The target was a PTS EIIB type-3 domain-containing protein from Bacilli.

Target sequence: MANILLCCNEGMSTSFLVKKMQEVADANGLKVKIWAVSEPKVDTESKEADVVLLGPQIAFMRDTIAERLGTRIPVQAINAEDFGRLNASKILKEGLMLIRKNREEKGE

Starting nanobody, numbered sequentially along its chain: EVKLVESGGGLVQPGGSLRLSCAASGSISSLFATGWYRQTPGKQRDLVADIARGGYTNYGDSVKGRFTISRDNTKNTVYLQMNSLKPEDTAVYYCYGSKEQIDRYWGQGTQVTVSS

This is the structural model for those sequences.
């Protein structure tokens, strides 16, 4: 199971993105959980996450959030074009690649 | 290129204390994080503690409350104060640094043995 947390400002685009990412994962037989929270909840919700993906509007906070969460959970900003186009397949793929890289770097 | 050199390992009785040091060859303040993992034979490395350049610390559950990570940027050194040591803490302790978050550069390791 791969747990993917999106941290975004609220809005319909975020809800659609989560839904589309889950649909892509299901269609490919991938066992994932995808959900979204606002920035004030990211520290608490990331405890259950394997990766944190940031919406482009808060990408400027990436370094600060990553420093708070440490080396355990990768934190990465979503490409603004991919987010705006709801390119769920690419966003999902990049999230899963970060999870795999982190597990490999820890020796898992 | 950052080189990391651990020191301070050794034999200690249960309940005792040790302080590990990790000296870096380059500026430690430019790294995303520095910290410690430990490994027993036949097992994966486990997080002990890390400290990010912003001062945030993270600890493994089994050491929280007993170990303290700290950093001295003027000496380019990270410290791990280990109190209330238990036989279960016996391991090779590896210092590591990361440049971008999840990348890791490893030191050579220092043995800590907790035994009566």
């Amino acid at each position: 199971m791969a747990n993917i947390l999106l941290c975004c400002n609220e809005g319909m685009s975020t809800s659609f993105l989560v839904k589309k990412m889950q649909e892509v994962a299901d269609a490919n037989g991938l066992k994932v959980k995808i959900w979204a929270v606002s920035e004030p909840k990211v520290d608490t919700e990331s405890k259950e996450a394997d990766v944190v993906l940031l919406g482009p509007q808060i990408a400027f906070m990436r370094d600060t959030i990553a420093e708070r969460l440490g080396t355990r959970i990768p934190v990465q900003a979503i490409n603004a074009e991919d987010f705006g186009r709801l390119n769920a397949s690419k966003i999902l793929k990049e999230g899963l690649m970060l999870i795999r890289k982190n597990r490999e770097e820890k020796g898992e | 290129e950052v080189k990391l050199v651990e020191s301070g390992g050794g034999l200690v009785q249960p309940g005792g204390s040790l302080r590990l040091s990790c000296a870096a060859s380059g500026s430690i303040s430019s790294l995303f994080a520095t910290g410690w993992y430990r490994q027993t034979p036949g097992k994966q490395r486990d997080l002990v503690a890390d400290i990010a350049r912003g001062g945030y610390t993270n600890y493994g559950d089994s050491v929280k409350g007993r170990f303290t990570i700290s950093r001295d940027n003027t000496k380019n050194t990270v410290y791990l104060q280990m109190n209330s040591l238990k036989p279960e803490d016996t391991a090779v302790y590896y210092c590591y640094g990361s440049k971008e978050q999840i990348d890791r550069y490893w030191g050579q390791g220092t043995q800590v043995t907790v035994s009566s």

Every structure and binding outcome described here was predicted by computation rather than measured.

The first variant changed the starting template by Tyr56→Thr in CDR2, where the tyrosine lay against Glu67 and Arg68 of a target helix. It was predicted to bind worse, and no reliable binding arrangement emerged. Threonine was probably too short to cover these long side chains as the ring had.

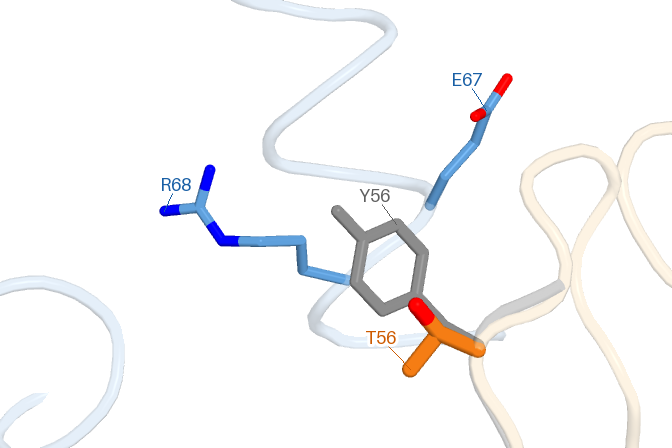
Tyr56→Thr overlaid on the template's pose, with the old side chain in gray, the new in orange, and target Glu67 and Arg68 in blue. Throughout, dashed lines are the polar contacts of just the one model drawn; a bond that most other predictions lack is treated as absent in the text.

Next came Phe32→Val in CDR1 with Asp50→Ser in CDR2. The phenylalanine had touched target Ala66, Glu67 and the loop residue Thr71, to which the aspartate was hydrogen-bonded. Predicted binding was far worse, and the complex was uncertain. Shortening both side chains may have loosened the hold on helix and loop together.

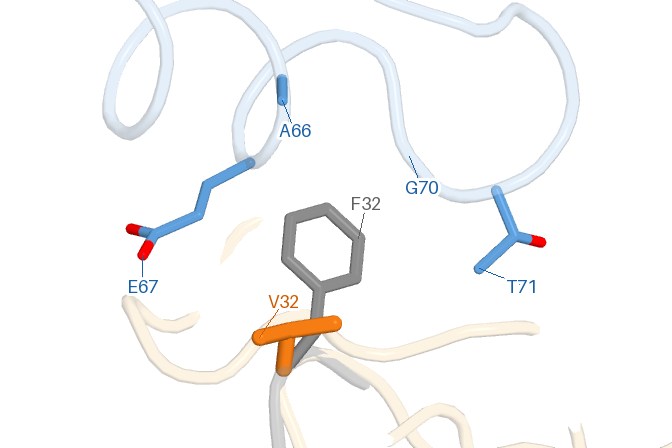
Phe32→Val overlaid on the template's pose, beside target Ala66, Glu67, Gly70 and Thr71.

Asp103→Thr altered a CDR3 residue that only grazed target Glu105. This variant was predicted to bind worse and could not be placed with confidence. So faint an original contact did not explain the loss.

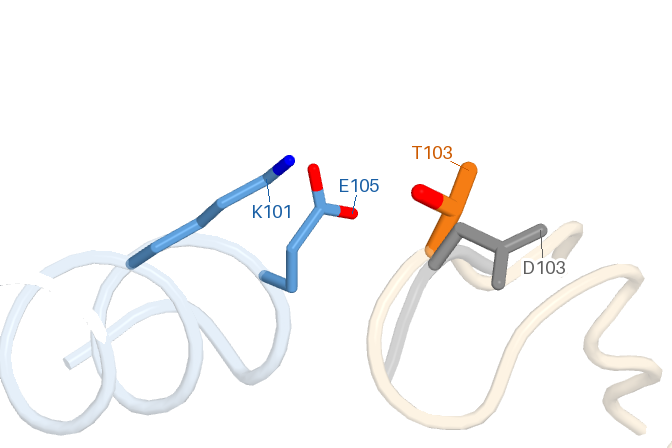
Asp103→Thr near target Lys101 and Glu105.

Asp50→Gly, on its own, removed a side chain hydrogen-bonded to target Thr71. The prediction was for worse binding, with no dependable model of the complex. The missing bond was a plausible cause, although glycine could also have made the backbone too flexible.

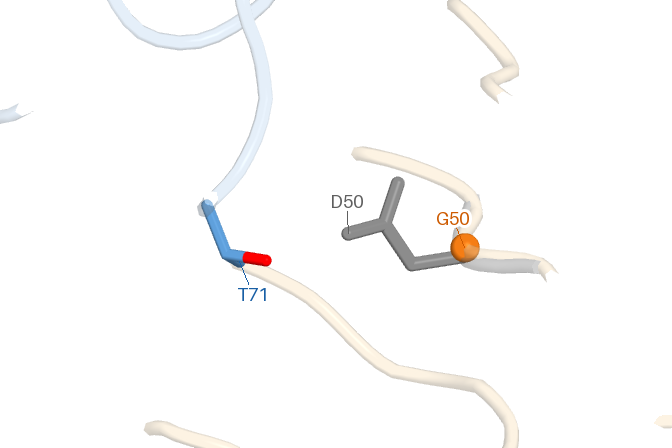
Asp50→Gly overlaid on the template's pose, beside target Thr71.

Asp50→Gly was then combined with Ile102→Leu and Asp103→Glu in CDR3. In that order, the old residues had bonded to target Thr71, rested against target Pro74, Lys101 and Asn102, and brushed target Glu105. The combination was predicted to bind far worse, and its position was unresolved. Since the glycine alone had cost less, the CDR3 changes probably added harm, despite their conservative chemistry.

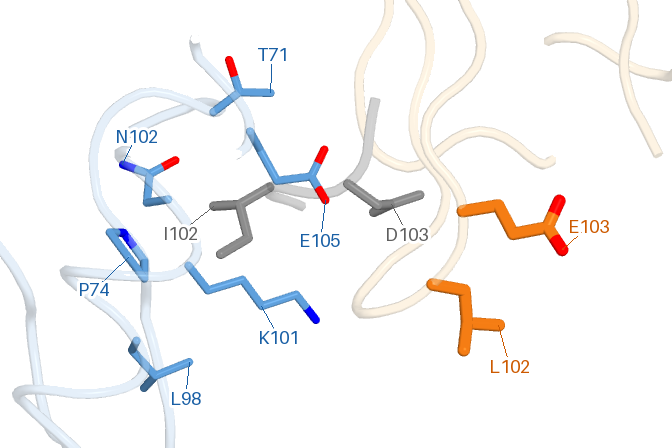
Ile102→Leu and Asp103→Glu overlaid on the template's pose, near target Pro74, Lys101, Asn102 and Glu105.

Another variant paired Ala52→Ser with Arg53→Phe in CDR2. Both old residues met target Glu67, the alanine through packing and the arginine through a salt bridge. The variant was predicted to bind far better and became the template.

The serine kept the packing and added a hydrogen bond to that glutamate, while the phenylalanine hardly reached it. Elsewhere, the binder's framework Tyr37 gained hydrogen bonds to target Thr71, and its Phe32 traded contact with Thr71 for target Asp63. Binder Gln101 and Ile102 lost contacts with target Gly70 and Pro74, respectively. A small hydroxyl-bearing side chain suits a nearby carboxylate, which may explain the gain, but neither change was tested alone.

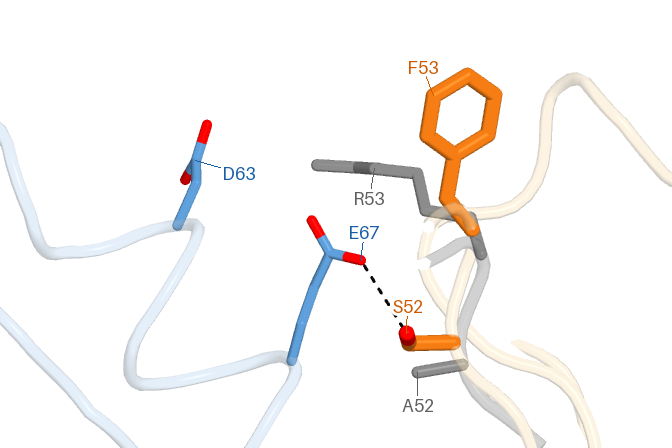
Ala52→Ser and Arg53→Phe beside target Asp63 and Glu67.

On this template, Tyr96→Gly took away a CDR3 ring that leaned on target Thr71. Binding was predicted to be much worse. The glycine made no lasting contact, and the surrounding interface shifted: binder Tyr37 lost its bond to the Thr71 backbone, and binder Arg104 its salt bridge to target Glu105. Binder Asp103 paired with target Lys101 but also approached the like-charged Glu105. The ring probably helped seat the target loop for its neighbours.

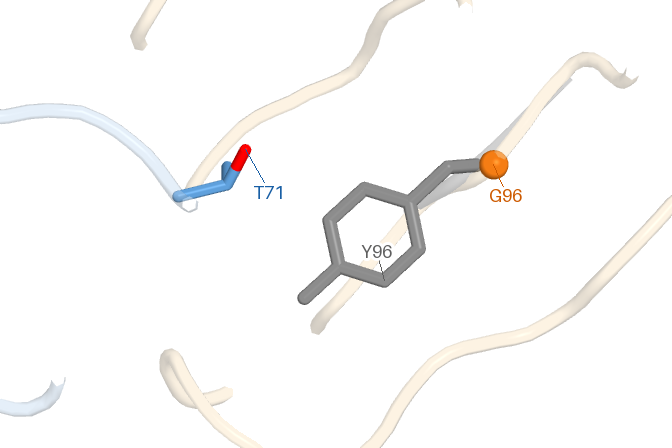
Tyr96→Gly beside target Thr71.

Asp50→Ser, Phe53→Met and Tyr56→Arg were tried together in CDR2. The aspartate had touched target Gly70 and bonded to Thr71, the phenylalanine had skimmed target Glu67, and the tyrosine had covered Glu67 and Arg68. Far worse binding was predicted, without a trustworthy complex. Weakened loop contacts or repulsion between the new arginine and target Arg68 could have contributed.

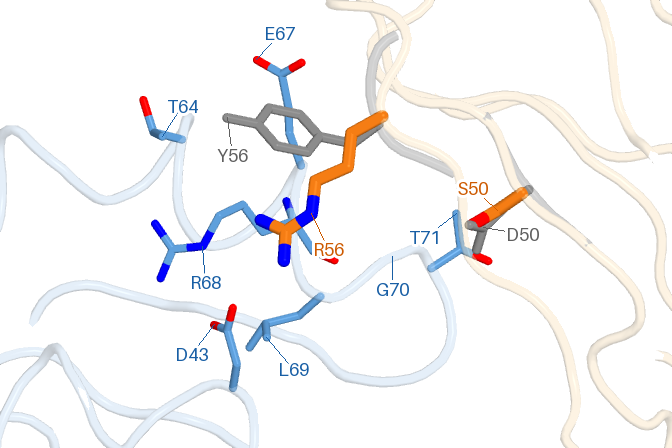
Tyr56→Arg and Asp50→Ser overlaid on the template's pose, near target Glu67, Arg68, Gly70 and Thr71.

Gln101→Asp replaced a CDR3 glutamine that hydrogen-bonded to target Arg62 and the backbone of target Val75, in a strand, while also touching the adjacent Pro74. The variant was predicted to bind worse. Aspartate formed a salt bridge with Arg62 but kept none of the other contacts. Charge pairing apparently did not make up for glutamine's longer reach and its ability to both donate and accept hydrogen bonds.

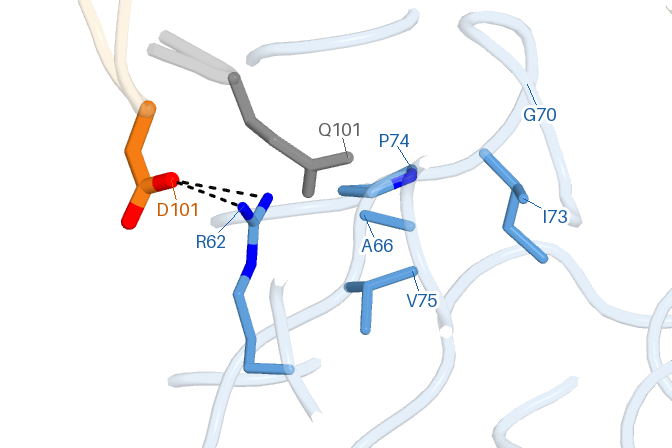
Gln101→Asp among target Arg62, Pro74 and Val75.

Ser52→Lys and Tyr96→Leu exchanged the serine bonded to target Glu67 and the ring resting on target Thr71. This pair was predicted to bind far worse, leaving no clear binding orientation. Although lysine complements glutamate in charge, it may have been too long for the space, and leucine may have been a poor substitute for the ring.

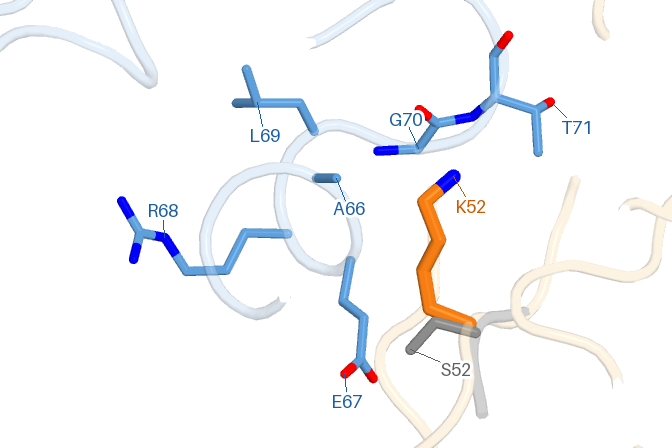
Ser52→Lys overlaid on the template's pose, along target Ala66 to Thr71.

Ser52→Lys also appeared with Ala33→Gln in CDR1 and Arg104→Gln in CDR3. The serine had bonded to target Glu67, the alanine had lightly touched target Thr71, and the arginine had formed a salt bridge with target Glu105. Predicted binding was again far worse, and the placement was unreliable. Crowding near the loop and loss of the salt bridge were both possible causes.

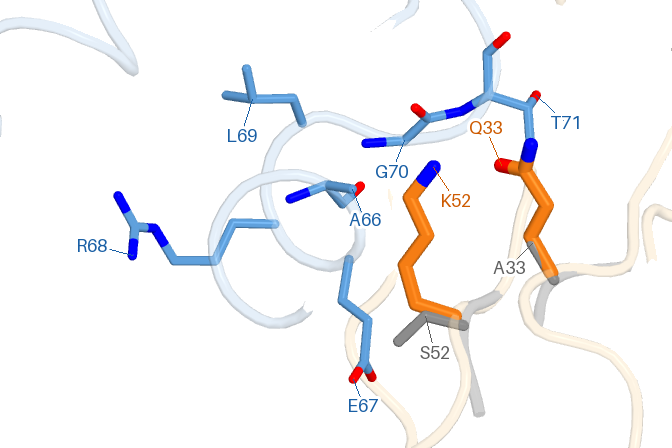
Ser52→Lys and Ala33→Gln overlaid on the template's pose, along target Ala66 to Thr71.

The next variant carried Asp50→Ala, Ser52→Arg and Tyr56→Pro, replacing side chains that together held target Glu67, Arg68, Gly70 and Thr71. It was predicted to bind much worse and yielded no convincing complex. Alanine's side chain cannot hydrogen-bond, arginine is bulky and proline restricts the backbone, so any of them might have disrupted CDR2.

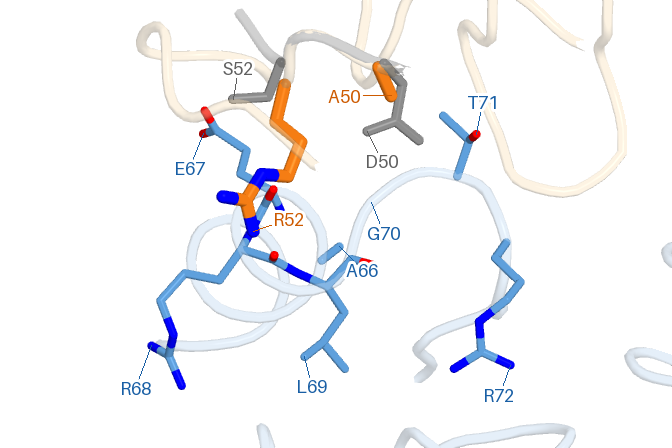
Ser52→Arg and Asp50→Ala overlaid on the template's pose, along target Ala66 to Arg72.

Tyr56→Ala and Arg104→Ser shortened the ring over target Glu67 and Arg68 and the arginine paired with target Glu105. The result was far worse predicted binding. Alanine scarcely reached Glu67, while serine made a hydrogen bond to Glu105 in place of the salt bridge and packing. Reduced contact at either site, or both, probably accounted for the decline.

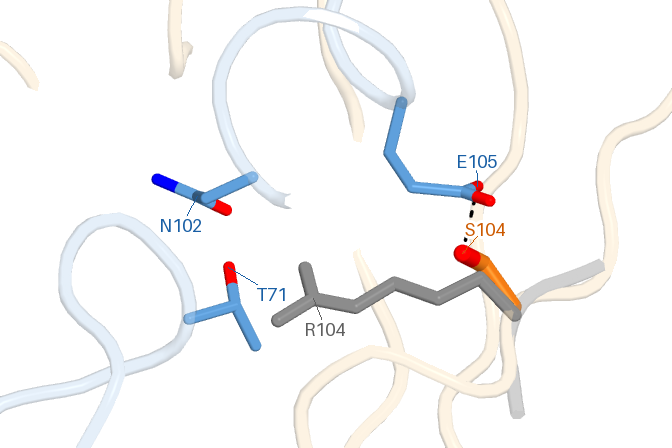
Arg104→Ser near target Thr71, Asn102 and Glu105.

Phe53→Arg and Thr57→Ile in CDR2 were combined with Ser98→Tyr in CDR3. The phenylalanine had only brushed target Glu67, and the other two had no consistent target contact. Predicted to bind better, this variant became the template with all three changes. The restored arginine just grazed Glu67 without recovering its salt bridge, the isoleucine made no persistent contact, and the tyrosine lightly touched target Arg62. These contacts did not explain the improvement, but phenylalanine at binder position 53 was evidently dispensable.

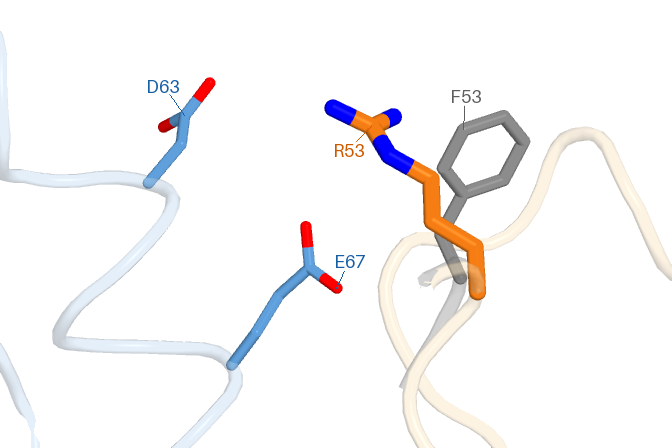
Phe53→Arg beside target Asp63 and Glu67.

Gly55→Arg added a positive side chain at a CDR2 position in marginal contact with target Glu67. Predicted binding was essentially unchanged, so the template was kept. The arginine remained at the fringe of Glu67, and binder Arg104 lost its salt bridge to target Glu105. An opposite charge seemed to offer little when it formed no close pair.

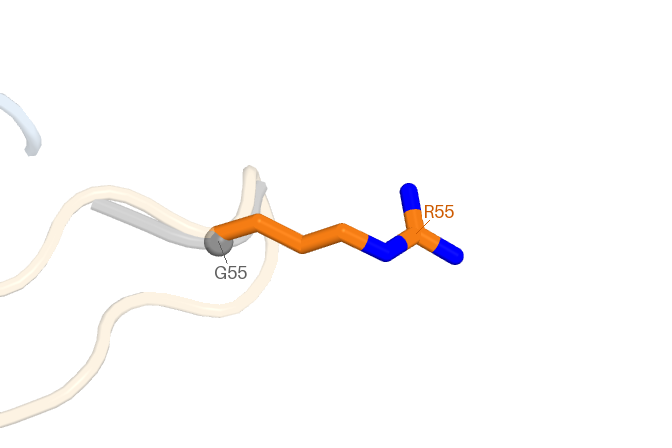
Gly55→Arg, with no target residue near enough to be drawn.

Phe32→Leu and Tyr56→Asn replaced two rings on the target helix, the first against its Asp63, Ala66 and Glu67, the second against its Glu67 and Arg68. The variant was predicted to bind far worse and had no well-defined position. The smaller side chains probably could not reproduce the broad aromatic surfaces.

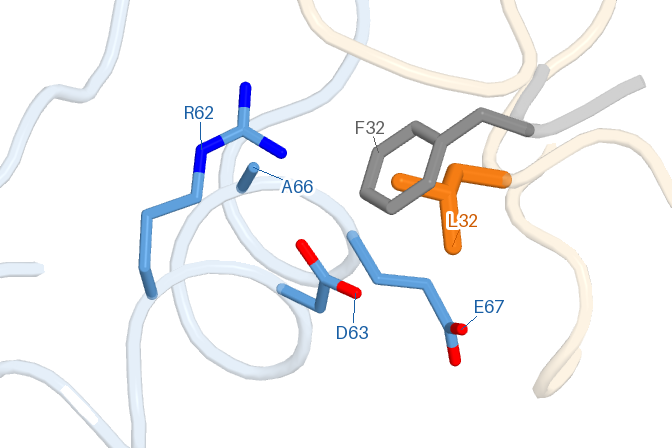
Phe32→Leu near target Arg62, Asp63, Ala66 and Glu67.

Phe32→Tyr added only a hydroxyl to the ring lying against target Asp63, Ala66 and Glu67. Much worse binding was predicted. The tyrosine still touched Ala66 and Glu67 and made hydrogen bonds to the backbone of Asp63 and Glu67. Those bonds may not have repaid the cost of stripping water from the hydroxyl and fitting it against the helix.

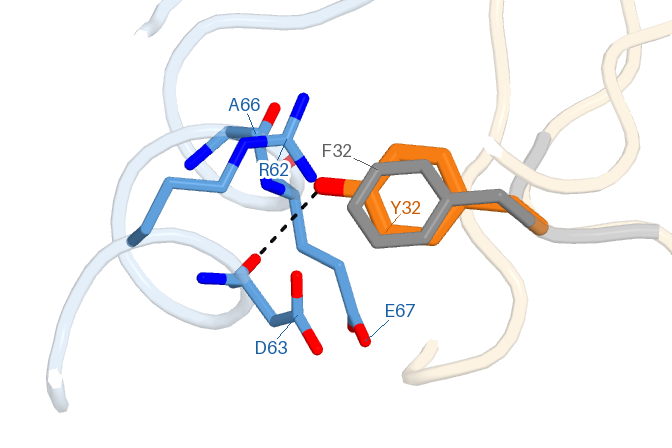
Phe32→Tyr near target Arg62, Asp63, Ala66 and Glu67.

Tyr98→Leu changed the CDR3 residue that skimmed target Arg62. This variant was predicted to bind better and became the template. The leucine made only a glancing contact with target Thr71, and binder Arg104 lost its salt bridge to target Glu105. A smaller nonpolar side chain may have fitted CDR3 more comfortably, but the contacts gave no clear reason.

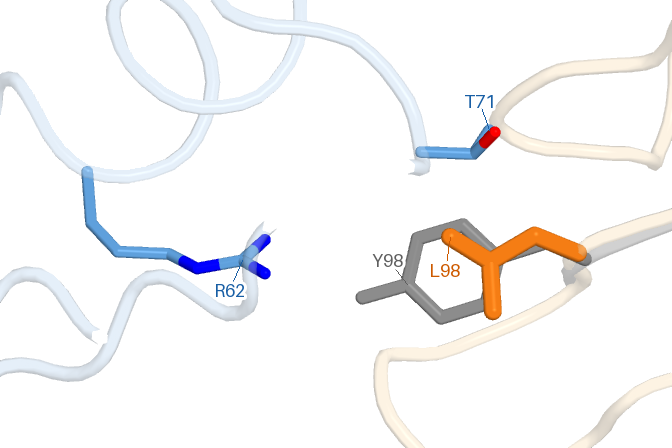
Tyr98→Leu near target Arg62 and Thr71.

That variant was the best overall and was predicted to bind far better than the starting nanobody. It carried Ala52→Ser, Thr57→Ile and Ser98→Leu, with position 53 back at arginine, and its interface was modelled with confidence.

Final sequence: EVKLVESGGGLVQPGGSLRLSCAASGSISSLFATGWYRQTPGKQRDLVADISRGGYINYGDSVKGRFTISRDNTKNTVYLQMNSLKPEDTAVYYCYGLKEQIDRYWGQGTQVTVSS

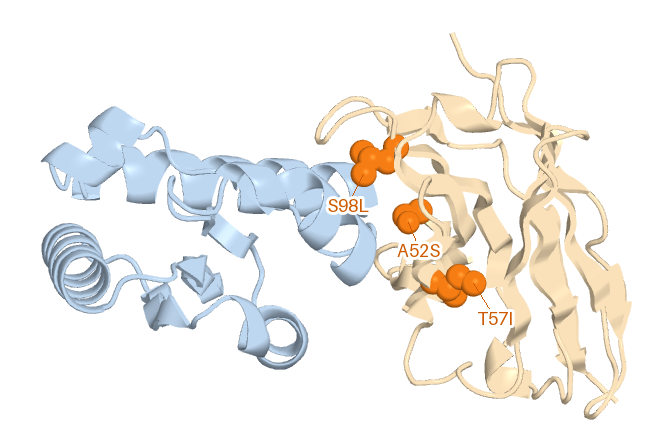
The whole final complex, with the target in pale blue, the binder in pale orange and the side chains that differ from the start as orange spheres.

Along the target helix from Asp63 to Arg68, the predictions favored aromatic packing combined with a small hydrogen-bond donor. In the binder, that meant phenylalanine at 32, tyrosine at 56 and serine at 52 facing target Glu67, although the serine's contribution was never isolated. The target's Thr71 loop was best served by binder Asp50 for hydrogen bonds and Tyr96 for packing, joined by framework Tyr37.

In CDR3, the predictions favored glutamine at 101, spanning target Arg62 and the Val75 backbone. The target helix bearing Asn102, Glu105 and Lys106 was met by binder Arg104 and framework Tyr37, Arg45 and Trp106, with no need for a salt bridge to Glu105. Isoleucine at binder position 57 and leucine at 98 accompanied better predicted binding while making little or no contact.

The changes to avoid, by these predictions, were shrinking the binder's rings at 32, 56 or 96, adding a hydroxyl at 32, and replacing Asp50 or Asp103. Long positive side chains at 52 and replacements of Arg104 also fared badly, though only tested alongside other changes. A new salt bridge or hydrogen bond was not enough in itself: the favored designs kept the existing fit around the target's helix and loop.